# Sequence edits to a minibinder against bacterial glutaredoxin-3

The starting design was a helical minibinder of 79 residues that rested on bacterial glutaredoxin-3 through its third and fourth helices. All structures and effects on binding described here were computed, and none was measured.

Target sequence: MARDVTVYTTSTCPHCSHVKEFLSQKGVRFKEFNVADDERARDEMVRKTGRMAVPTIIVDGHVVVGFNRSELEKLLMQ

Starting design: MSLKDQLIEIKELFEKKENLEKVIKLLEKLIDESSNEYFQEFWFLYDLVIRAKRKKGISKKAEKRVIEAFDFIIKQIKN

The two are predicted to dock like this:
Amino acid sequence: MARDVTVYTTSTCPHCSHVKEFLSQKGVRFKEFNVADDERARDEMVRKTGRMAVPTIIVDGHVVVGFNRSELEKLLMQ
Amino acid sequence: MSLKDQLIEIKELFEKKENLEKVIKLLEKLIDESSNEYFQEFWFLYDLVIRAKRKKGISKKAEKRVIEAFDFIIKQIKN
Repeated sequence: MARDVTVYTTSTCPHCSHVKEFLSQKGVRFKEFNVADDERARDEMVRKTGRMAVPTIIVDGHVVVGFNRSELEKLLMQ
Repeated sequence: MSLKDQLIEIKELFEKKENLEKVIKLLEKLIDESSNEYFQEFWFLYDLVIRAKRKKGISKKAEKRVIEAFDFIIKQIKN
């Protein structure tokens, strides 16, 4: 089970809510940063991904942009 | 009109500060065309603009954040 999960979100994005719900239902703990409020987190997201995009999920260093359920499941089952 | 040109027009409208509701509506239209490659970027822009829409108007800090995001995303778009 993956242990280092970070989610970059904004408040109004429904896909951001869906990712958080999905991870919670899988029993996956994660750190969340709101990149509209937190410029340092925004800059880190851009540094790691090259994109200003939400949701962005990093699972043990692997980047997933957008709510891609099958890709997240694959990474979480490693 | 290209996606890049559409975003440039929306940015220019935002910079005029005269009709923030129209800026929001145009971004919602881009999001509704959700098969495009930059859907997640448009959600980020949308949230920044929504948050900048306050009863007291747009602060200089909020304006700068929105302009930076427009510029970054426009530069990424491949026409």

On the binder's third helix, Phe39 and Trp43 covered the target's Thr12 to His15, Gln40 made a backbone hydrogen bond with target Val54, and Phe44 lay among target side chains including Val35, Met52 and Val54. From the fourth helix, Phe72 and Ile73 met target Met52. Salt bridges joined binder Glu41, Arg51, Arg65 and Glu68 to target Arg51, Asp37, Glu39 and Arg42, respectively.

Each mutant was made from, and compared with, the working design, meaning the best design up to that point. Edits always refer to binder positions.

## 1. D47G+R51V+K61R

This mutant was predicted to be advantageous and became the working design. Binder Gly47 gave up the aspartate's hydrogen bonds to the target's Thr10 to Thr12 loop, and Val51 lost the salt bridge to target Asp37. In return, binder Arg61 paired with target Glu39, and Phe44 reached target Met45 and Ala53 while leaving Thr10. Smaller side chains may have let the helix settle more comfortably, although no edit could be credited separately.

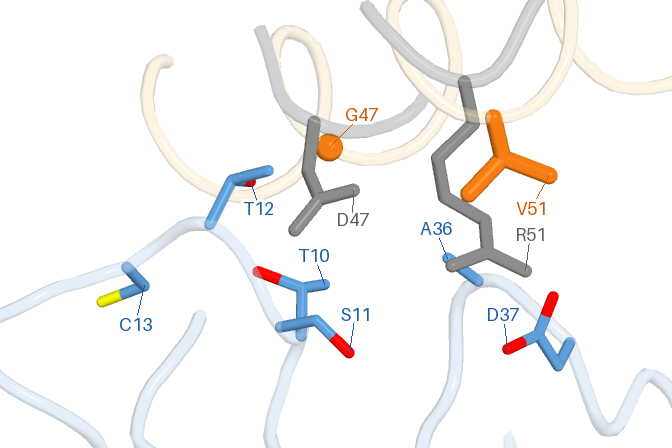
D47G and R51V near target Thr10 to Cys13, Ala36 and Asp37, with old side chains in gray, new ones in orange and target residues in blue. In every panel, a dashed line is a polar contact in that particular model; the text goes by what most predictions agree on, which may be fewer bonds.

## 2. Q40N+Y46F

Q40N+Y46F was predicted to be tolerated, leaving the working design in place. The shorter binder Asn40 no longer reached target Val65 and Gly66 but kept the backbone hydrogen bond to Val54. Binder Phe46 lay against target Thr12 as tyrosine had, suggesting that the hydroxyl contributed little.

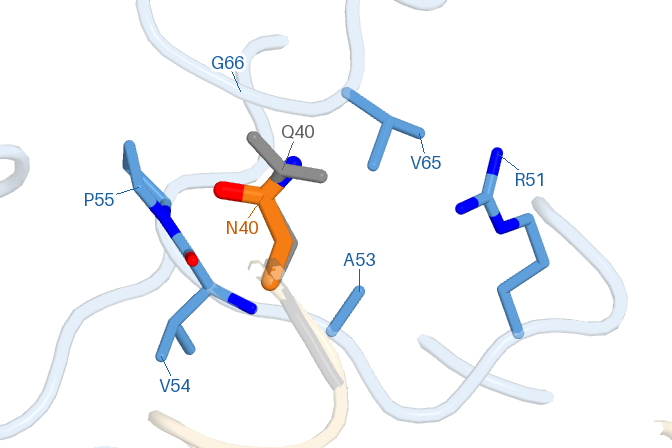
Q40N with target Ala53, Val54, Val65 and Gly66.

## 3. F44Q+I50N

Predicted affinity fell sharply with F44Q+I50N. Binder Gln44 hydrogen-bonded to the backbone of target Met52 but lost the ring's contacts with Arg42, Met45 and Ala53. Since binder Asn50 still touched target Thr12, the likelier cause was a polar amide poorly filling a largely hydrophobic pocket.

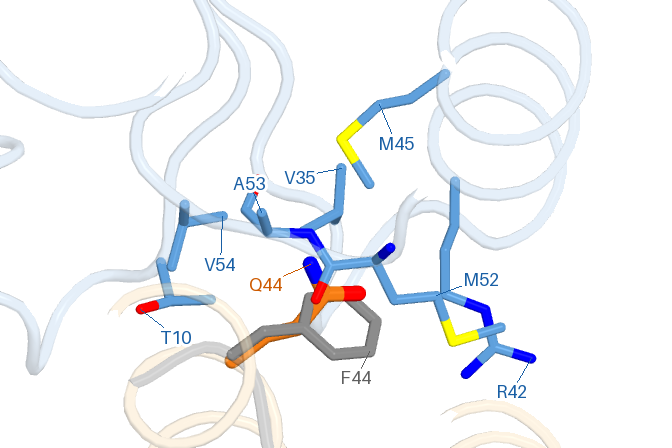
F44Q among target Val35, Arg42, Met45, Met52 and Val54.

## 4. F44H+L48S+R54E

These edits were predicted to be severely damaging, and the binder adopted a different pose. Its His44 touched only target Arg51 and Met52, while Ser48 left target Ala36 for a backbone hydrogen bond with Met52. Binder Glu54, at a position previously without steady contact, hydrogen-bonded to the target's Thr10 to Thr12 loop. The new polar bonds apparently could not replace the hydrophobic packing.

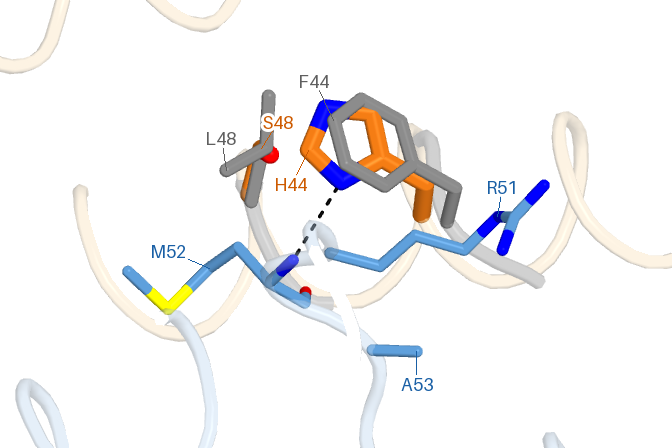
F44H and L48S near target Arg51, Met52 and Ala53, with the old binder laid onto the new pose.

## 5. Y46H+E68Y

With Y46H+E68Y, predicted affinity was essentially unchanged. Binder His46 replaced packing against target Thr12 with a hydrogen bond, and Tyr68 added a contact with target Met52. Neither new interaction brought an evident gain, so the edits were not retained.

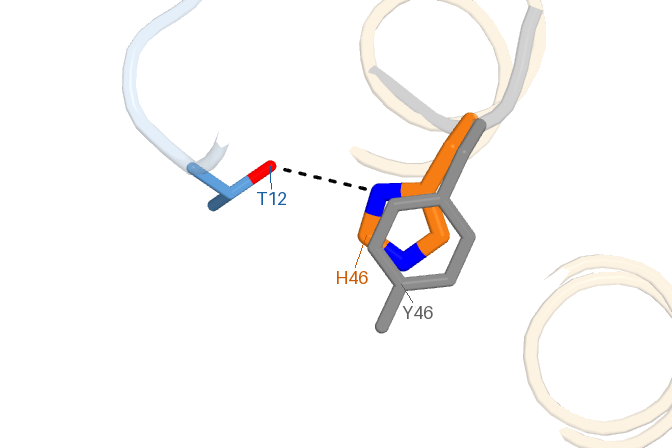
Y46H beside target Thr12.

## 6. F44Y+G47D+E68K

Predicted affinity fell for this mutant. Binder Tyr44 hydrogen-bonded to target Arg42 but lost Met45 and Ala53, and Lys68 brought a positive charge near the same arginine. Restoring binder Asp47 recovered hydrogen bonds to target Thr10 and Thr12, yet binder Tyr46 and Ile50 came away from Thr12. Poorer packing and charge repulsion could both have contributed.

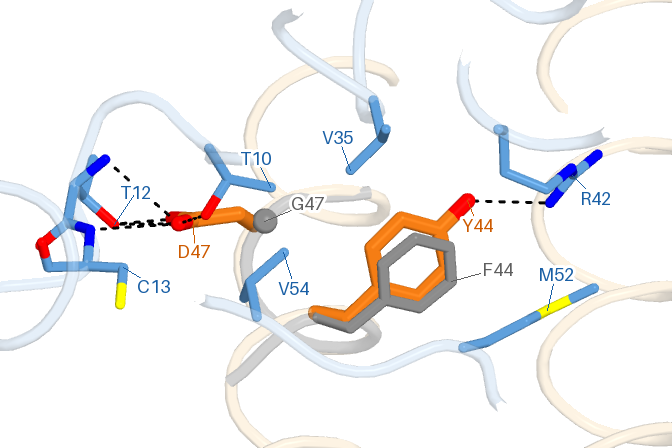
F44Y and G47D with target Thr10, Thr12, Val35, Arg42 and Met52.

## 7. Q40E+I50D

Q40E+I50D raised predicted affinity, and both edits were carried into the working design. Binder Glu40 kept the glutamine's contacts with target Ala53, Val54, Val65 and Gly66, and Asp50 remained against target Thr12. The only addition was between binder Ala69 and target Met52. Extra negative charge may have suited the target's nearby arginines, but no new salt bridge appeared, and the contacts did not clearly explain the gain.

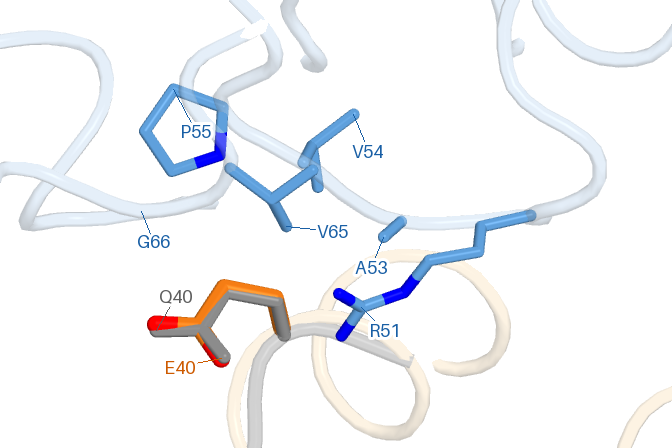
Q40E with target Arg51, Ala53, Val54, Val65 and Gly66.

## 8. E40W+D50S+I73V

The combination was predicted to be tolerated, without displacing the working design. Binder Trp40 preserved the backbone bond to target Val54 and exchanged Ala53 for His15 and Pro55, showing room for a large ring. Binder Ser50 stayed on target Thr12, whereas Val73 only grazed target Met52. Gains and losses in packing may have offset each other.

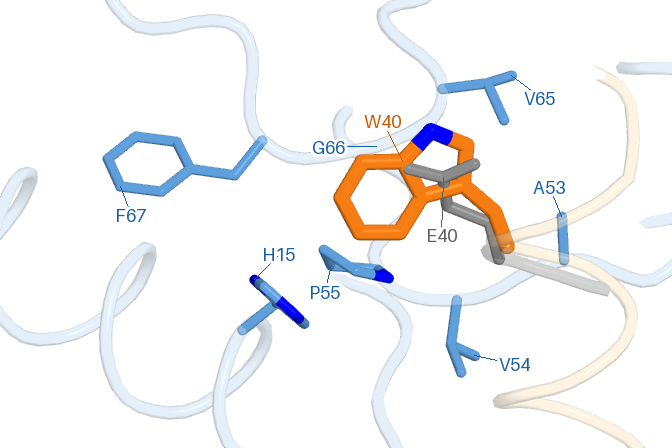
E40W among target His15, Val54, Pro55, Val65 and Gly66.

## 9. E40H+F44W+F72T

A large fall in predicted affinity followed these edits. Binder His40 retained the backbone bond to target Val54, and Trp44 kept the phenylalanine's partners except target Met45. Binder Thr72, however, touched only target Met52, losing Val46, Gly50 and Arg51, and binder Arg65 lost its salt bridge to target Asp43. A weakened hold by the fourth helix was plausible, though the bulk of Trp44 could also have mattered.

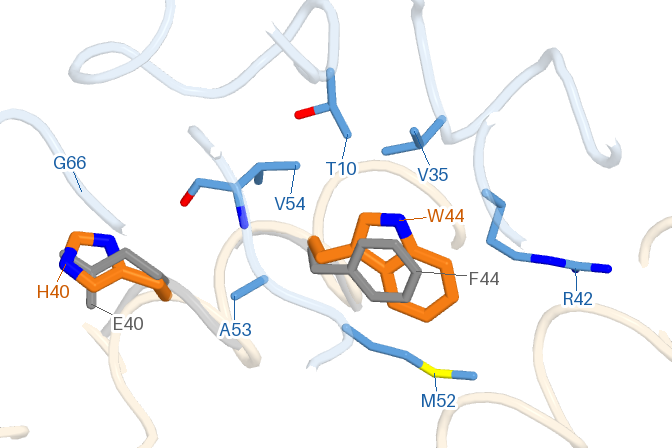
F44W and E40H with target Val35, Arg42, Met52, Val54 and Gly66.

## 10. L48F+R65Y+F72W

This mutant was predicted to be strongly damaging. Binder Phe48 extended from target Ala36 to Val35 and Arg42, and Tyr65 traded the salt bridge with target Asp43 for a hydrogen bond and broader packing. Binder Trp72 made no steady contact, however, and Ile73 parted from target Met52. The larger rings may have pushed the end of the fourth helix away.

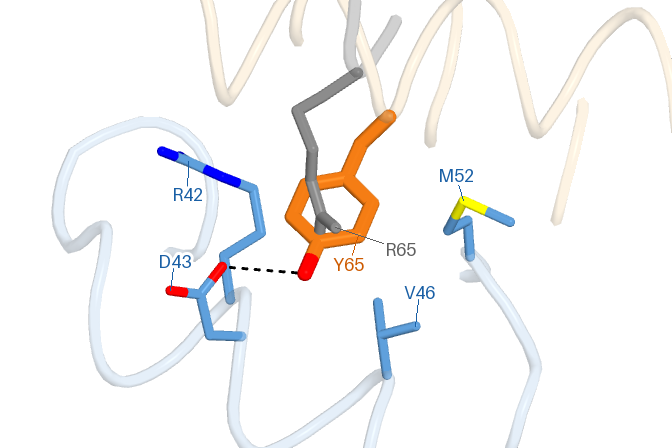
R65Y with target Arg42, Asp43, Val46 and Met52, with the old binder laid onto the new pose.

## 11. E41Q+Y46F+L48F

Predicted affinity dropped steeply with E41Q+Y46F+L48F. Neutral binder Gln41 lost the salt bridge to target Arg51, while Phe48 spread onto target Val35 and Arg42. Binder Arg65 and Ala69 also lost target Asp43 and Met52, respectively. Because Y46F had been tolerated earlier and still met target Thr12, the missing charge or the bulk at position 48 was more likely responsible.

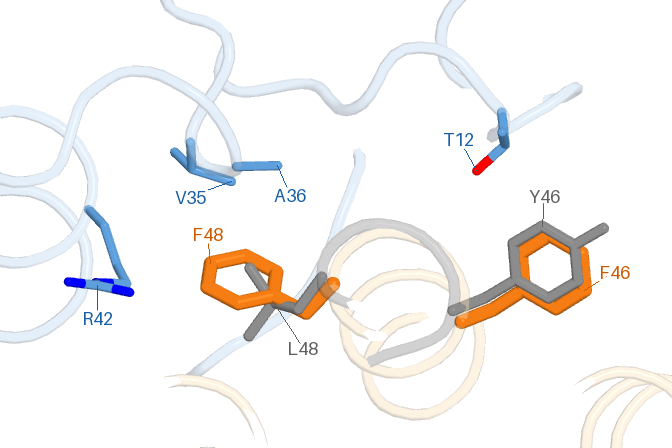
L48F and Y46F with target Thr12, Val35, Ala36 and Arg42.

## 12. Y46F+V66R

Y46F+V66R was predicted to be tolerated and was not carried forward. Binder Phe46 remained on target Thr12, and Arg66, like the valine, had no steady partner. Elsewhere, binder Lys55 gained a salt bridge to target Asp37 and Phe44 lost target Met45, with no evident net effect.

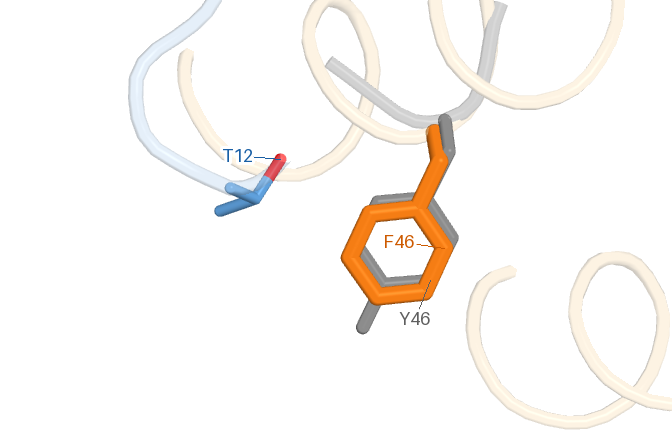
Y46F beside target Thr12.

## 13. E40L+A69L+F72W

For this mutant, predicted affinity fell markedly. Binder Leu40 kept the glutamate's packing but not the backbone bond to target Val54. Binder Leu69 still met target Met52, but Ile73 no longer did, and Trp72 merely brushed target Gly50 and Arg51. Tryptophan again seemed a poor fit at position 72, although the lost hydrogen bond offered a second explanation.

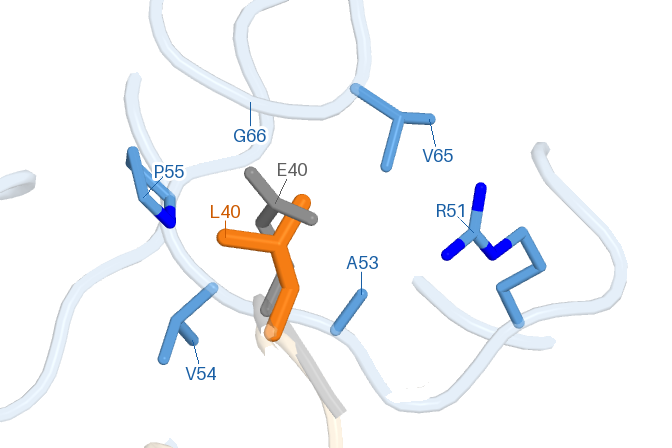
E40L with target Ala53, Val54, Val65 and Gly66.

## 14. W43Y+Q76R

Predicted affinity held steady with W43Y+Q76R, so the working design stood. Binder Tyr43 covered target Cys13 and Pro14 without reaching Thr12, suggesting that a smaller aromatic sufficed. Binder Arg76 gave up the hydrogen bond to the backbone of target Gly50 and lay against target Arg51, where added packing may have balanced repulsion.

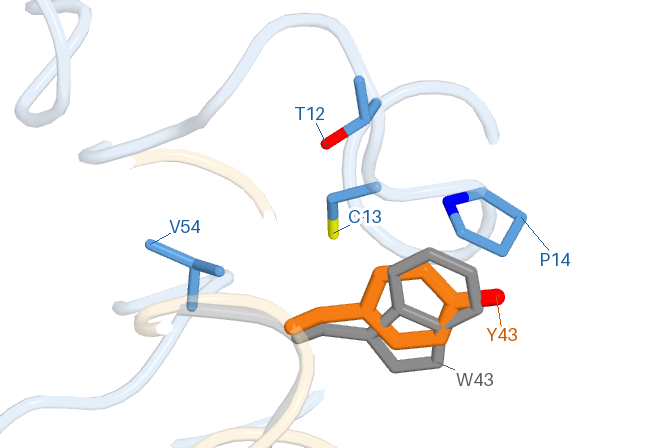
W43Y with target Thr12, Cys13, Pro14 and Val54.

## 15. E41R+L48Y+R61F

These edits were predicted to be damaging. Binder Arg41 turned the salt bridge with target Arg51 into a meeting of like charges, and Phe61 could not pair with target Glu39. Binder Tyr48 gained a hydrogen bond to the backbone of target Val35, but Arg65 separated from target Asp43. Losing three salt bridges probably outweighed the new bond.

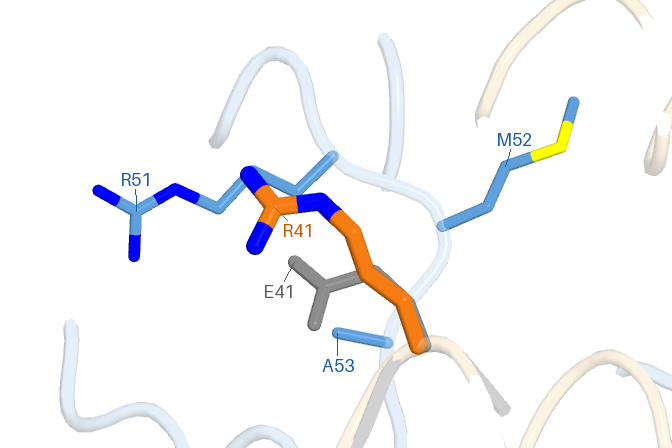
E41R near target Arg51, Met52 and Ala53.

## 16. K17T+Y46F

The pair was predicted to be tolerated, with no advantage over the working design. Binder position 17 lay in a loop and made no steady target contact as either lysine or threonine. Binder Phe46 again preserved the ring's contact with target Thr12.

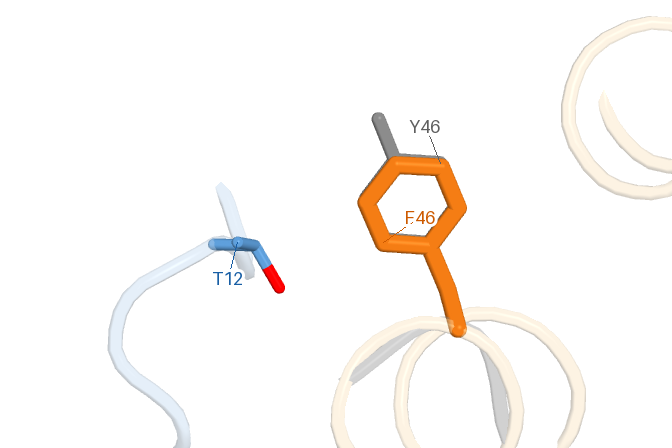
Y46F next to target Thr12.

## 17. V66R+Q76R

V66R+Q76R made little difference to predicted affinity and was not kept. Binder Arg66 had no steady contact, and Arg76 again left target Gly50 for Arg51. Binder Lys55 paired with target Asp37, while Phe44 and Leu48 lost target Met45 and Ala36, respectively, so those two contacts appeared dispensable here.

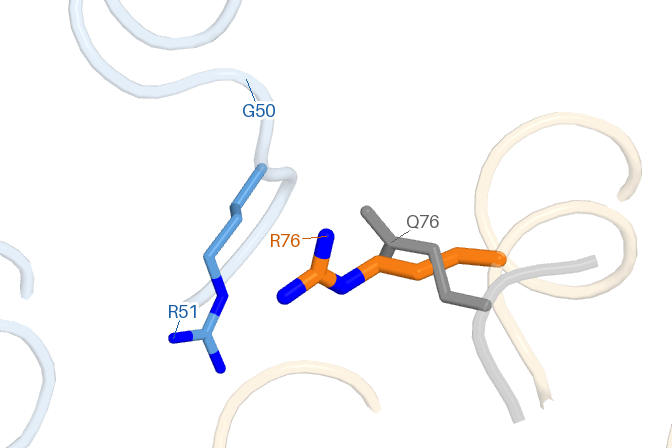
Q76R with target Gly50 and Arg51.

## 18. E41Y+V51Y+R61E

Predicted affinity fell heavily with E41Y+V51Y+R61E. Binder Tyr41 packed along target Arg51 to Ala53 at the expense of the salt bridge, and Tyr51 extended from target Ala36 to Asp37. Binder Glu61 faced target Glu39 with a like charge. Added aromatic surface apparently did not compensate for the lost charge pairing.

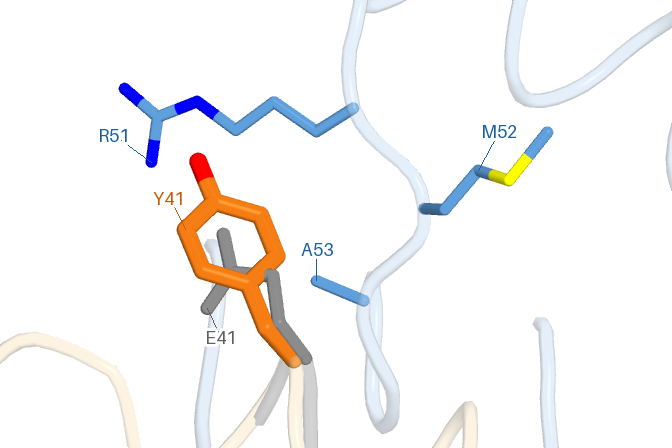
E41Y with target Arg51, Met52 and Ala53.

## The final design and the preferences of the target

The best design was mutant 7, carrying Q40E+D47G+I50D+R51V+K61R. Its predicted affinity was far above that of the starting design, and its interface was modelled with confidence.

Final design: MSLKDQLIEIKELFEKKENLEKVIKLLEKLIDESSNEYFEEFWFLYGLVDVAKRKKGISKRAEKRVIEAFDFIIKQIKN

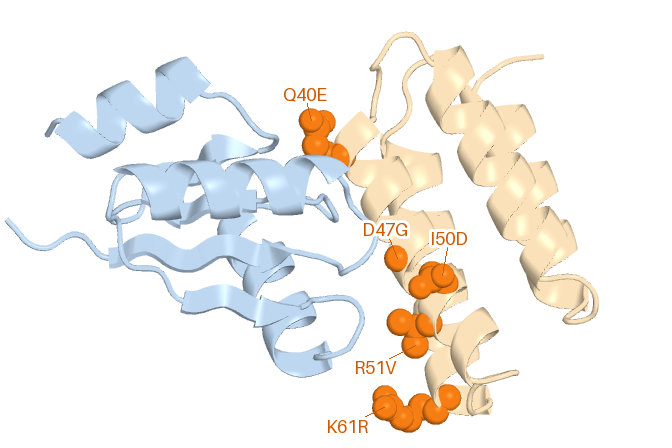
The final complex, with the target in pale blue, the binder in pale orange and side chains that differ from the start as orange spheres.

The predictions favored phenylalanine at binder positions 44 and 72, on either side of target Met52, and leucine at 48 against target Ala36. They also favored binder Glu41 opposite target Arg51, and arginines at 61 and 65 opposite target Glu39 and Asp43. Every mutant that replaced one of these residues was predicted to be damaging, although each carried several edits, so individual roles remained inferences.

Binder position 40 accepted varied side chains, with the backbone bond to target Val54 intact in every tolerated or advantageous case. Tryptophan or tyrosine served at 43, and several rings served at 46. Glycine at 47, valine at 51 and acidic residues at 40 and 50 were favored in the combinations tried. The predictions argued against polar or larger replacements for the two phenylalanines, aromatic bulk at 48, and removing or reversing the paired charges at 41, 61 and 65, even in exchange for additional contacts.